# Shaping a minibinder for a ribosomal protein N-acetylase

Target, a Hyphomicrobiales acetyltransferase (ribosomal protein N-acetylase): MPDIAKYSATEPLRDGSMSEIRALRPADETAVLDALDQTSKQSLQRRFFGIKRHFSDKERAFFMDVDFMNHVALVCEVGQSERTMIVGGARYVVFEPGRAELAFVVIDAWQGRGIGSILMRHLGEIASNNGLRELTAEVLPENKSMLAVLGKFGFRRDGNRDPHTMHLALRLDNEGR

Starting binder, 63 residues: MTKEEKRYKFELAFFYFLLVFLKQLGDVPKERRRKIRRFIVKKIKKARKKLFGLDDEDFDDEE

Computed backbone of the complex, before any changes:
């Protein structure tokens, strides 16, 4: 079994620059929480998260509680001048044996470069190697780019869990040729 | 941990990601955006209460 906690792969982005897709580390906590927070920064949208922008200690622990079996998280890291920067991430959480739900995000400035597809490919490979039979996702119908990425990997609509989202599923044992 | 707790933990993280996605969507009509945000906030509040006992009734969100 490969050590998923040490997972690392180099991927070219659409513009030819290089990225690293790697396992989430404890030291990434600030960057992950800031990335979640940054999408609401402009003007009064910080008030949308209002008092809730202060993630509780339990919420912080949850976002960083990866065991690389039932909760697997990857980040996409790029070079920026003399430093690296996390520009996206993907994770899945097993909610019953063989089945996990996934989510991924790419920060605004880095969208349109294939990062979502790269993250999905790597996460899907890890899920398959970990013996998962199915991945699910909840997607806003308005999120055309996410629907396109998931559709490319063979996700299909599989009923509705909530009235405002689409429930998509991918059978991993049907994924190849 | 129980199946219910596992579900609420996933939902908490997922619905925070949905707020991110909603912000990134440029051409959602204002009324649809408000409806989606209310739905997401409701789910976040429920998960926070169930998992951590946090009471968010004074959540200051104008939607």
């Amino acid at each position: 079994m490969p050590d998923i906690a040490k997972y690392s792969a180099t991927e070219p982005l659409r513009d030819g620059s290089m990225s690293e897709i790697r396992a989430l580390r404890p030291a990434d906590e600030t960057a992950v929480l800031d990335a979640l927070d940054q999408t609401s920064k402009q003007s009064l949208q910080r008030r949308f998260f209002g008092i809730k922008r202060h993630f509780s200690d339990k919420e912080r622990a949850f976002f960083m509680d990866v065991d690389f079996m039932n909760h697997v998280a990857l980040v996409c890291e790029v070079g920026q001048s003399e430093r690296t920067m996390i520009v996206g991430g993907a994770r899945y959480v097993v909610f019953e044996p063989g089945r996990a739900e996934l989510a991924f995000v790419v920060i605004d400035a880095w969208q349109g470069r294939g990062i979502g597809s790269i993250l999905m490919r790597h996460l899907g490979e890890i899920a398959s190697n970990n013996g998962l039979r199915e991945l699910t996702a909840e997607v806003l119908p308005e999120n055309k780019s996410m629907l396109a990425v998931l559709g490319k990997f063979g996700f299909r609509r599989d009923g509705n869990r909530d009235p405002h989202t689409m429930h998509l599923a991918l059978r991993l044992d049907n994924e190849g040729r | 941990m129980t199946k219910e707790e596992k579900r609420y933990k996933f939902e908490l993280a997922f619905f925070y990601f949905l707020l991110v996605f909603l912000k990134q969507l440029g051409d959602v009509p204002k009324e649809r955006r408000r409806k989606i945000r209310r739905f997401i906030v409701k789910k976040i509040k429920k998960a926070r209460k169930k998992l951590f006992g946090l009471d968010d009734e004074d959540f200051d969100d104008e939607e």

The target site spans a sheet carrying Arg91, Val93, Phe95, Glu101 and Glu138, a helix bearing Glu59 and Phe62, and loops containing Leu140, Glu142 and His164. All structures and binding outcomes here come from computation rather than experiment. Each design is compared with the baseline, the best variant so far.

## Helix 2 and the binder's tail

What happens when D56T and D60V remove two negative charges from the binder's tail?

Prediction: Expected binding is about the same, so the start remains the baseline. Neither sequence docks reliably enough to assign contacts.

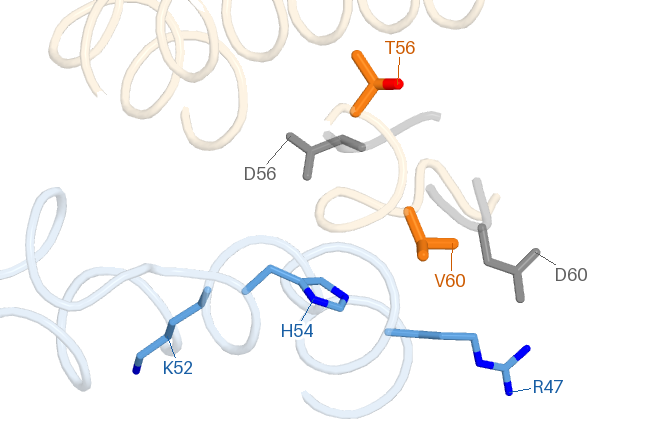
D56T and D60V, with old side chains gray, new ones orange, and target Arg47, Lys52 and His54 blue. In every panel, a dashed line is a polar contact in that particular model; a bond that most other predictions lack is treated as absent in the text.

How does F39K, in helix 2, affect binding?

Prediction: It is predicted to impair binding. Lysine replaces an aromatic ring with a flexible, charged chain, but without a dependable pose, lost packing is only a guess.

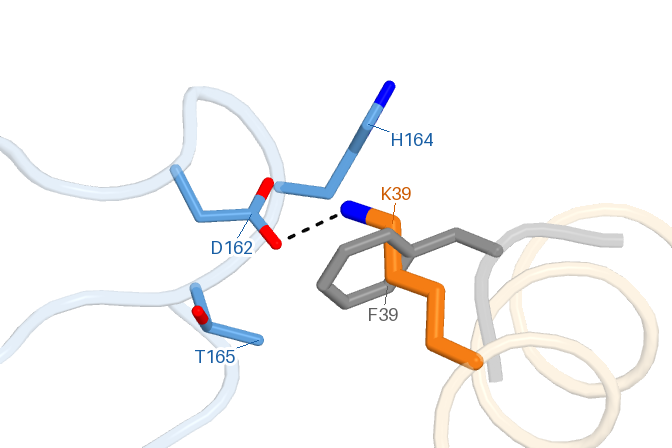
F39K beside target Asp162, His164 and Thr165.

What about two conservative helix 2 mutations, R32K and F39Y?

Prediction: This is a poorer predicted binder, although charge and ring are both preserved. Its placement is uncertain, and neither mutation can be blamed separately.

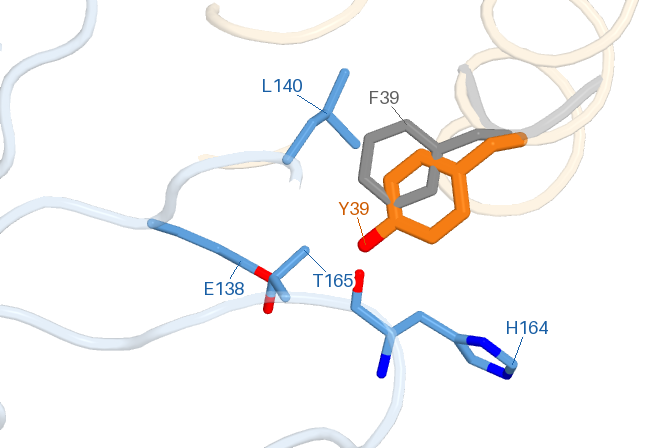
F39Y, with the old binder overlaid on the new pose, near target Glu138, Leu140 and His164.

How does an acid fare in F39E?

Prediction: The design is expected to be a weaker binder. There are no trustworthy contacts, but losses with either charge suggest that position 39 prefers a nonpolar side chain.

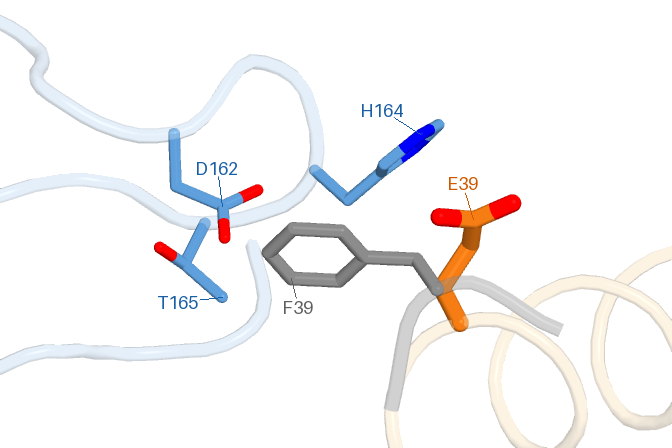
F39E beside target Asp162, His164 and Thr165.

What follows from K9R in helix 1 with R48A in helix 2?

Prediction: The pair is predicted to impair binding. One mutation keeps a positive charge and the other removes one, but the unsettled pose leaves the cause open.

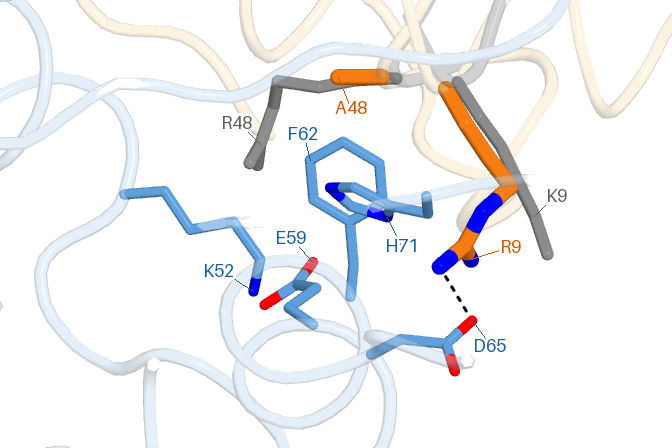
K9R and R48A with target Glu59, Phe62 and Asp65.

Do the tail mutations L54H and D56Q matter?

Prediction: Modelled binding hardly moves, and the start is still the baseline. Polar groups replace a hydrophobic side chain and an acid without settling the pose.

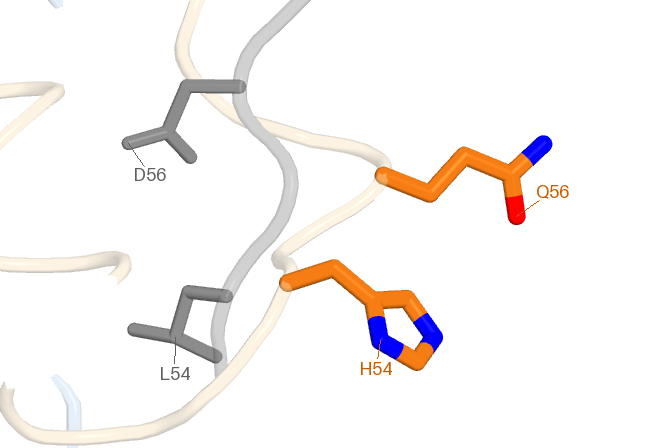
L54H and D56Q, with the old binder overlaid on the new pose.

## Helix 1 and the target's sheet

What does F21D, a ring exchanged for a short acid in helix 1, do?

Prediction: This design is expected to be a far stronger binder and becomes the baseline. It has a credible pose, in which Asp21 only grazes target Phe104, Leu140, Asn143 and Met146. With so little contact, the gain may come from removing a bulky ring that kept the helix from seating.

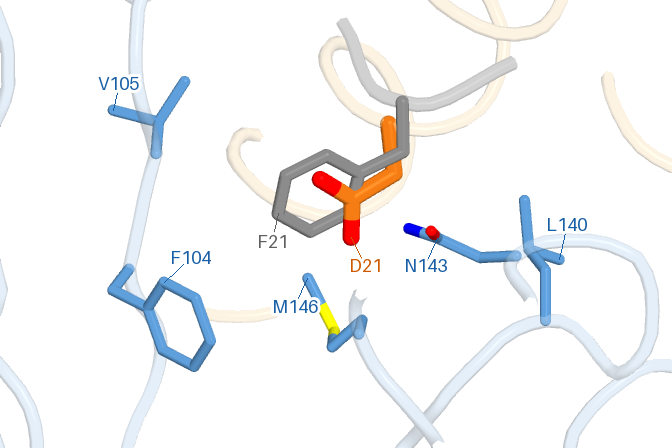
F21D among target Phe104, Leu140, Asn143 and Met146.

With Asp21 in place, how do Q24N and L54R fare?

Prediction: They give a poorer predicted binder and are dropped. Gln24 hydrogen-bonds to target Asp108, Gln111 and the Val106 backbone, whereas the shorter Asn24 merely brushes that region. Leu54 rests against target Ser56 and Glu59, while Arg54 finds no lasting partner. Either loss could contribute.

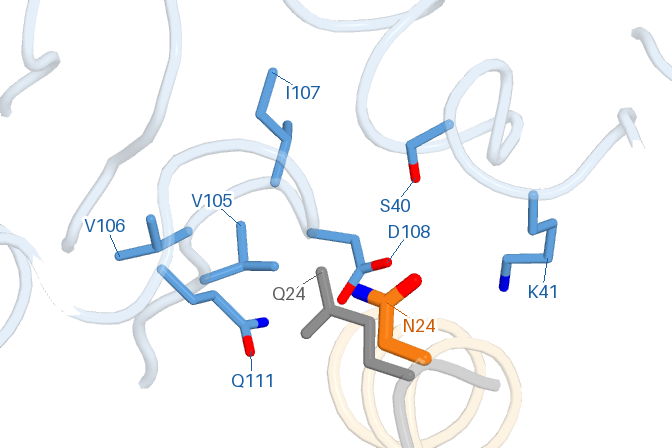
Q24N near target Val106, Asp108 and Gln111.

What results from combining F10A and F17Y?

Prediction: The pair is predicted to improve binding and joins the baseline. Tyr17 keeps the ring's packing against target Leu36, Arg91, Ala103, Phe104 and Val105, and adds a hydrogen bond to Arg91. Position 10 trades target Phe95 and Glu101 for Val93, while binder Lys6 picks up Phe95. Binder Gln24 now bonds to target Asp108 through that residue's backbone. The added hydroxyl, the reduced bulk or both may be responsible.

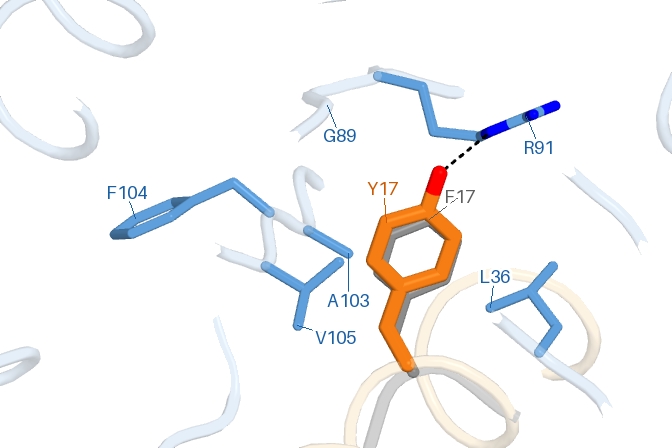
F17Y with target Leu36, Arg91, Phe104 and Val105.

Does K23R make a difference?

Prediction: Expected binding is similar, so Lys23 stays. Lysine skims target Gln38 and Thr39, and arginine is just as loosely placed by Ala35, Asp37 and Gln38. Elsewhere, binder Tyr16 and Phe39 lose some packing and binder Arg37 nears target Arg53, without evident cost.

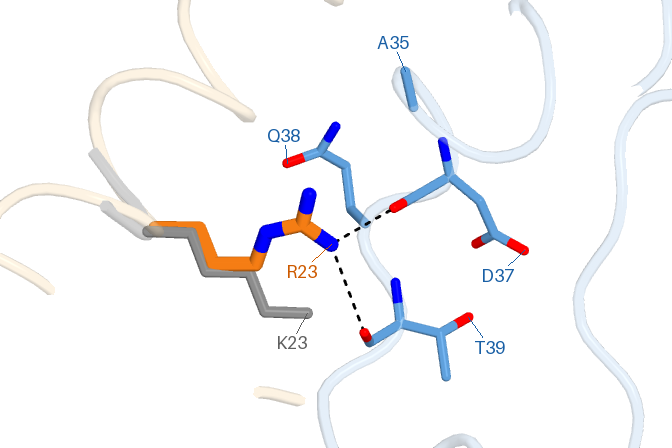
K23R near target Ala35, Asp37, Gln38 and Thr39.

How does K9R perform alongside F14N?

Prediction: This is a better predicted binder, and both mutations are carried forward. Position 9 still lies against target Phe62, and position 14 against target Glu101 and Glu138, while binder Leu18 gains contact with Glu138. A small polar amide plausibly suits two acids better than a phenyl ring does, though neither mutation is tested alone.

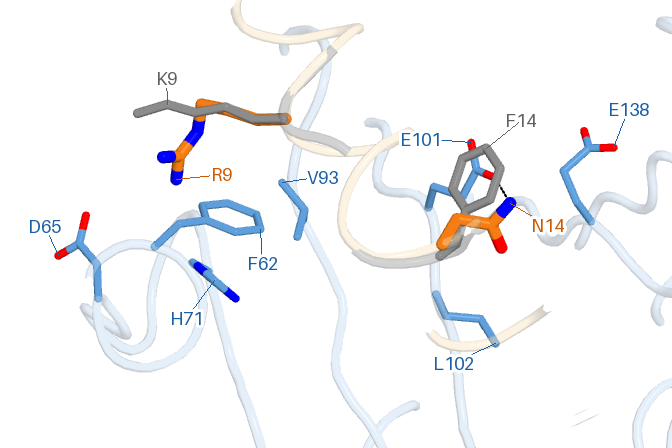
K9R and F14N with target Phe62, Glu101 and Glu138.

## The flanks of helix 1

What does the larger side chain of L22Y bring?

Prediction: Computed binding stays level, and Leu22 is kept. Leucine sits against target Leu140, which tyrosine scarcely reaches. New contacts elsewhere, including binder Ile36 with that same target leucine, may compensate.

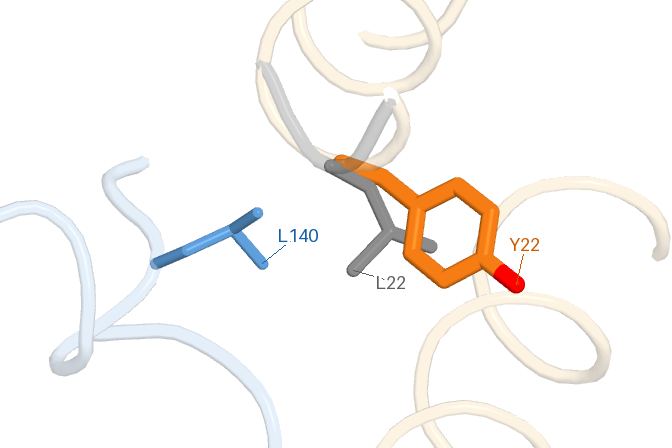
L22Y beside target Leu140.

What if L19F accompanies the tail mutation D60N?

Prediction: The design is a comparable predicted binder, so the baseline holds. Position 19 gives up target Gln38 for a glancing contact with target Arg53. Asn60 settles against that arginine, where Asp60 has no stable partner, perhaps balancing the exchange.

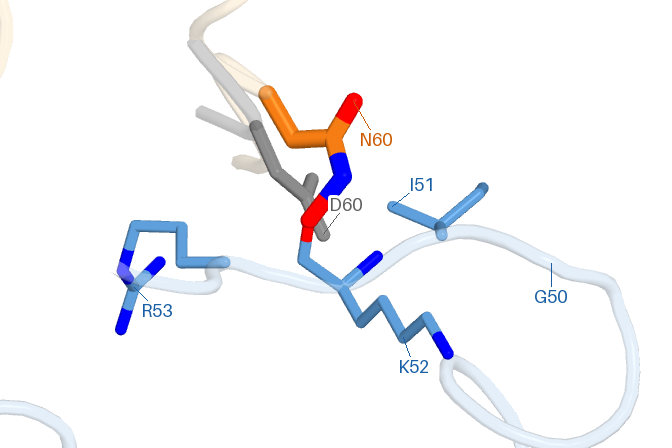
D60N near target Ile51, Lys52 and Arg53.

How do R7Y and A10M work together?

Prediction: They are predicted to leave binding about the same and are not kept. Met10 reaches target Phe95 and Glu101 as well as Val93, but Tyr7 loses most of arginine's contact with Phe95. Binder Asn14 and Leu19 also lose packing, so gains and losses may cancel.

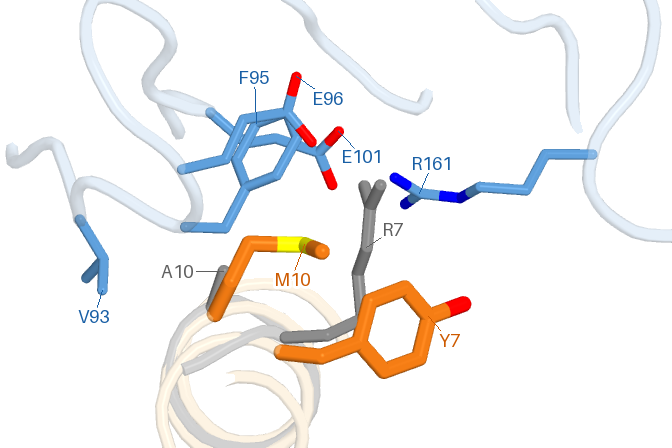
R7Y and A10M with target Val93, Phe95 and Glu101.

And R7L alone?

Prediction: No real change in binding is expected, and Arg7 stays. Leucine preserves contact with target Phe95 and removes a positive charge near target Arg99, suggesting that this repulsion costs little.

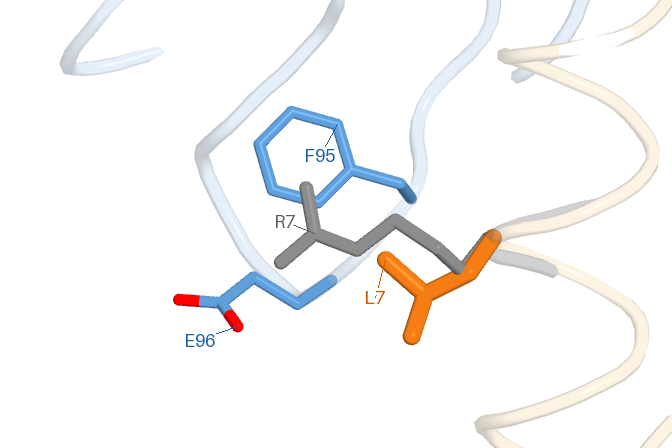
R7L beside target Phe95 and Glu96.

What is the effect of L18Y with K23S?

Prediction: The design is expected to be a weaker binder and is set aside. Tyr18 hydrogen-bonds to target Glu101 and the Glu138 backbone but loses leucine's contact with target Leu140. Position 23 moves from target Gln38 to Phe48, and binder Leu19 and Phe59 meet target Ile51. These shifts hint at a displaced binder, a cost the new hydrogen bonds may not repay.

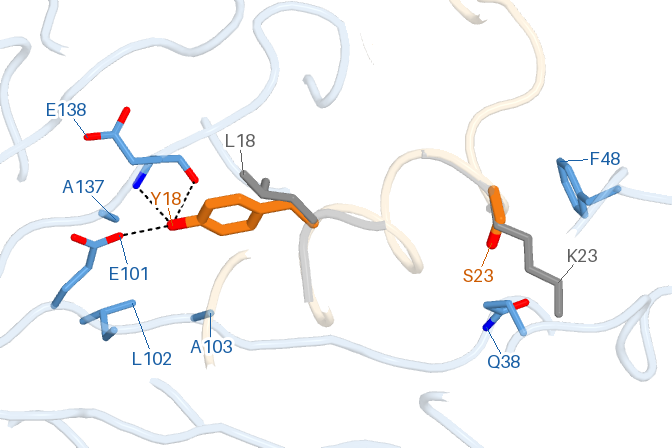
L18Y and K23S with target Gln38, Phe48, Glu101 and Glu138.

Where do K23H and L54S lead?

Prediction: Modelled binding is essentially unchanged, and the baseline stands. His23 exchanges packing against target Gln38 for faint contacts, and Ser54 lets go of target Ser56 and Glu59. Gains elsewhere, including a salt bridge from binder Arg9 to target Asp65, may offset this. Tolerating the loss of Leu54 here points tentatively to Q24N as the harmful half of Q24N with L54R.

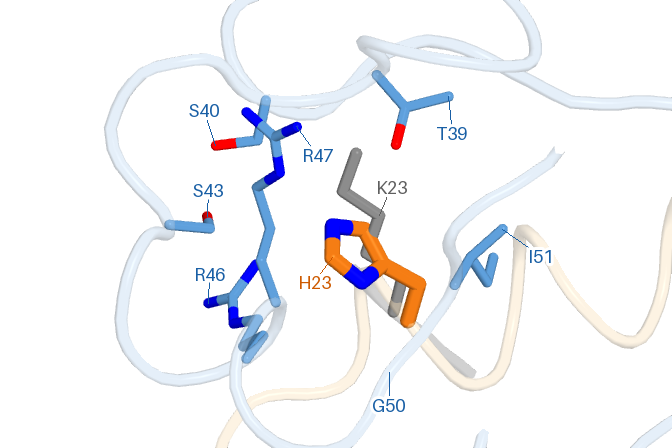
K23H near target Thr39, Ser43, Arg46 and Arg47.

## The whole interface

The best design carries K9R, F10A, F14N, F17Y and F21D, and is expected to be a far stronger binder than the start.

Its sequence: MTKEEKRYRAELANFYYLLVDLKQLGDVPKERRRKIRRFIVKKIKKARKKLFGLDDEDFDDEE

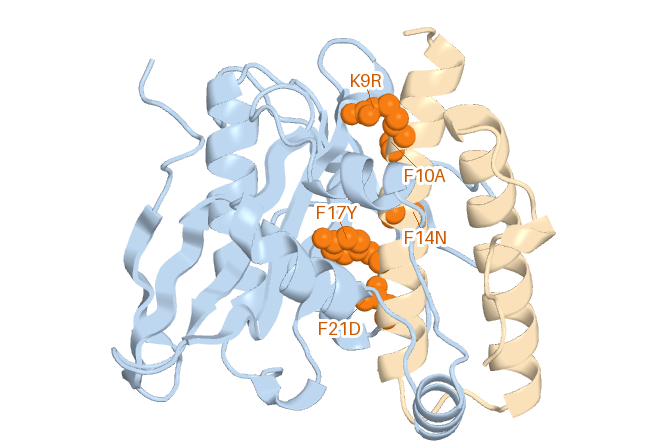
The final complex, with the target pale blue, the binder pale orange and mutated side chains as orange spheres.

The predictions favor an interface carried by helix 1. Binder Tyr17 and Val20 cover target Leu36 and Val105, with the tyrosine also hydrogen-bonding to target Arg91. Binder Arg9, Leu12 and Ala13 surround target Phe62, Tyr16 bonds to target Glu59, and leucines 18, 22 and 25 meet target Leu140. Position 24 appears to need glutamine's reach to the target backbone. From helix 2, Arg32 and Arg48 form salt bridges with target Glu142 and Glu59 respectively, and Phe39 lies against target Asp162 and His164.

Above all, the predictions favor a small aspartate over phenylalanine at binder position 21. In paired mutations, they also favor small Ala10 with aromatic Tyr17, and polar Asn14 with Arg9. Positions 7 and 22 tolerate some change. The mutations to avoid are a charge at position 39, judged from uncertain poses, and, with less certain blame, a shorter amide at 24 or a bulky ring at 18.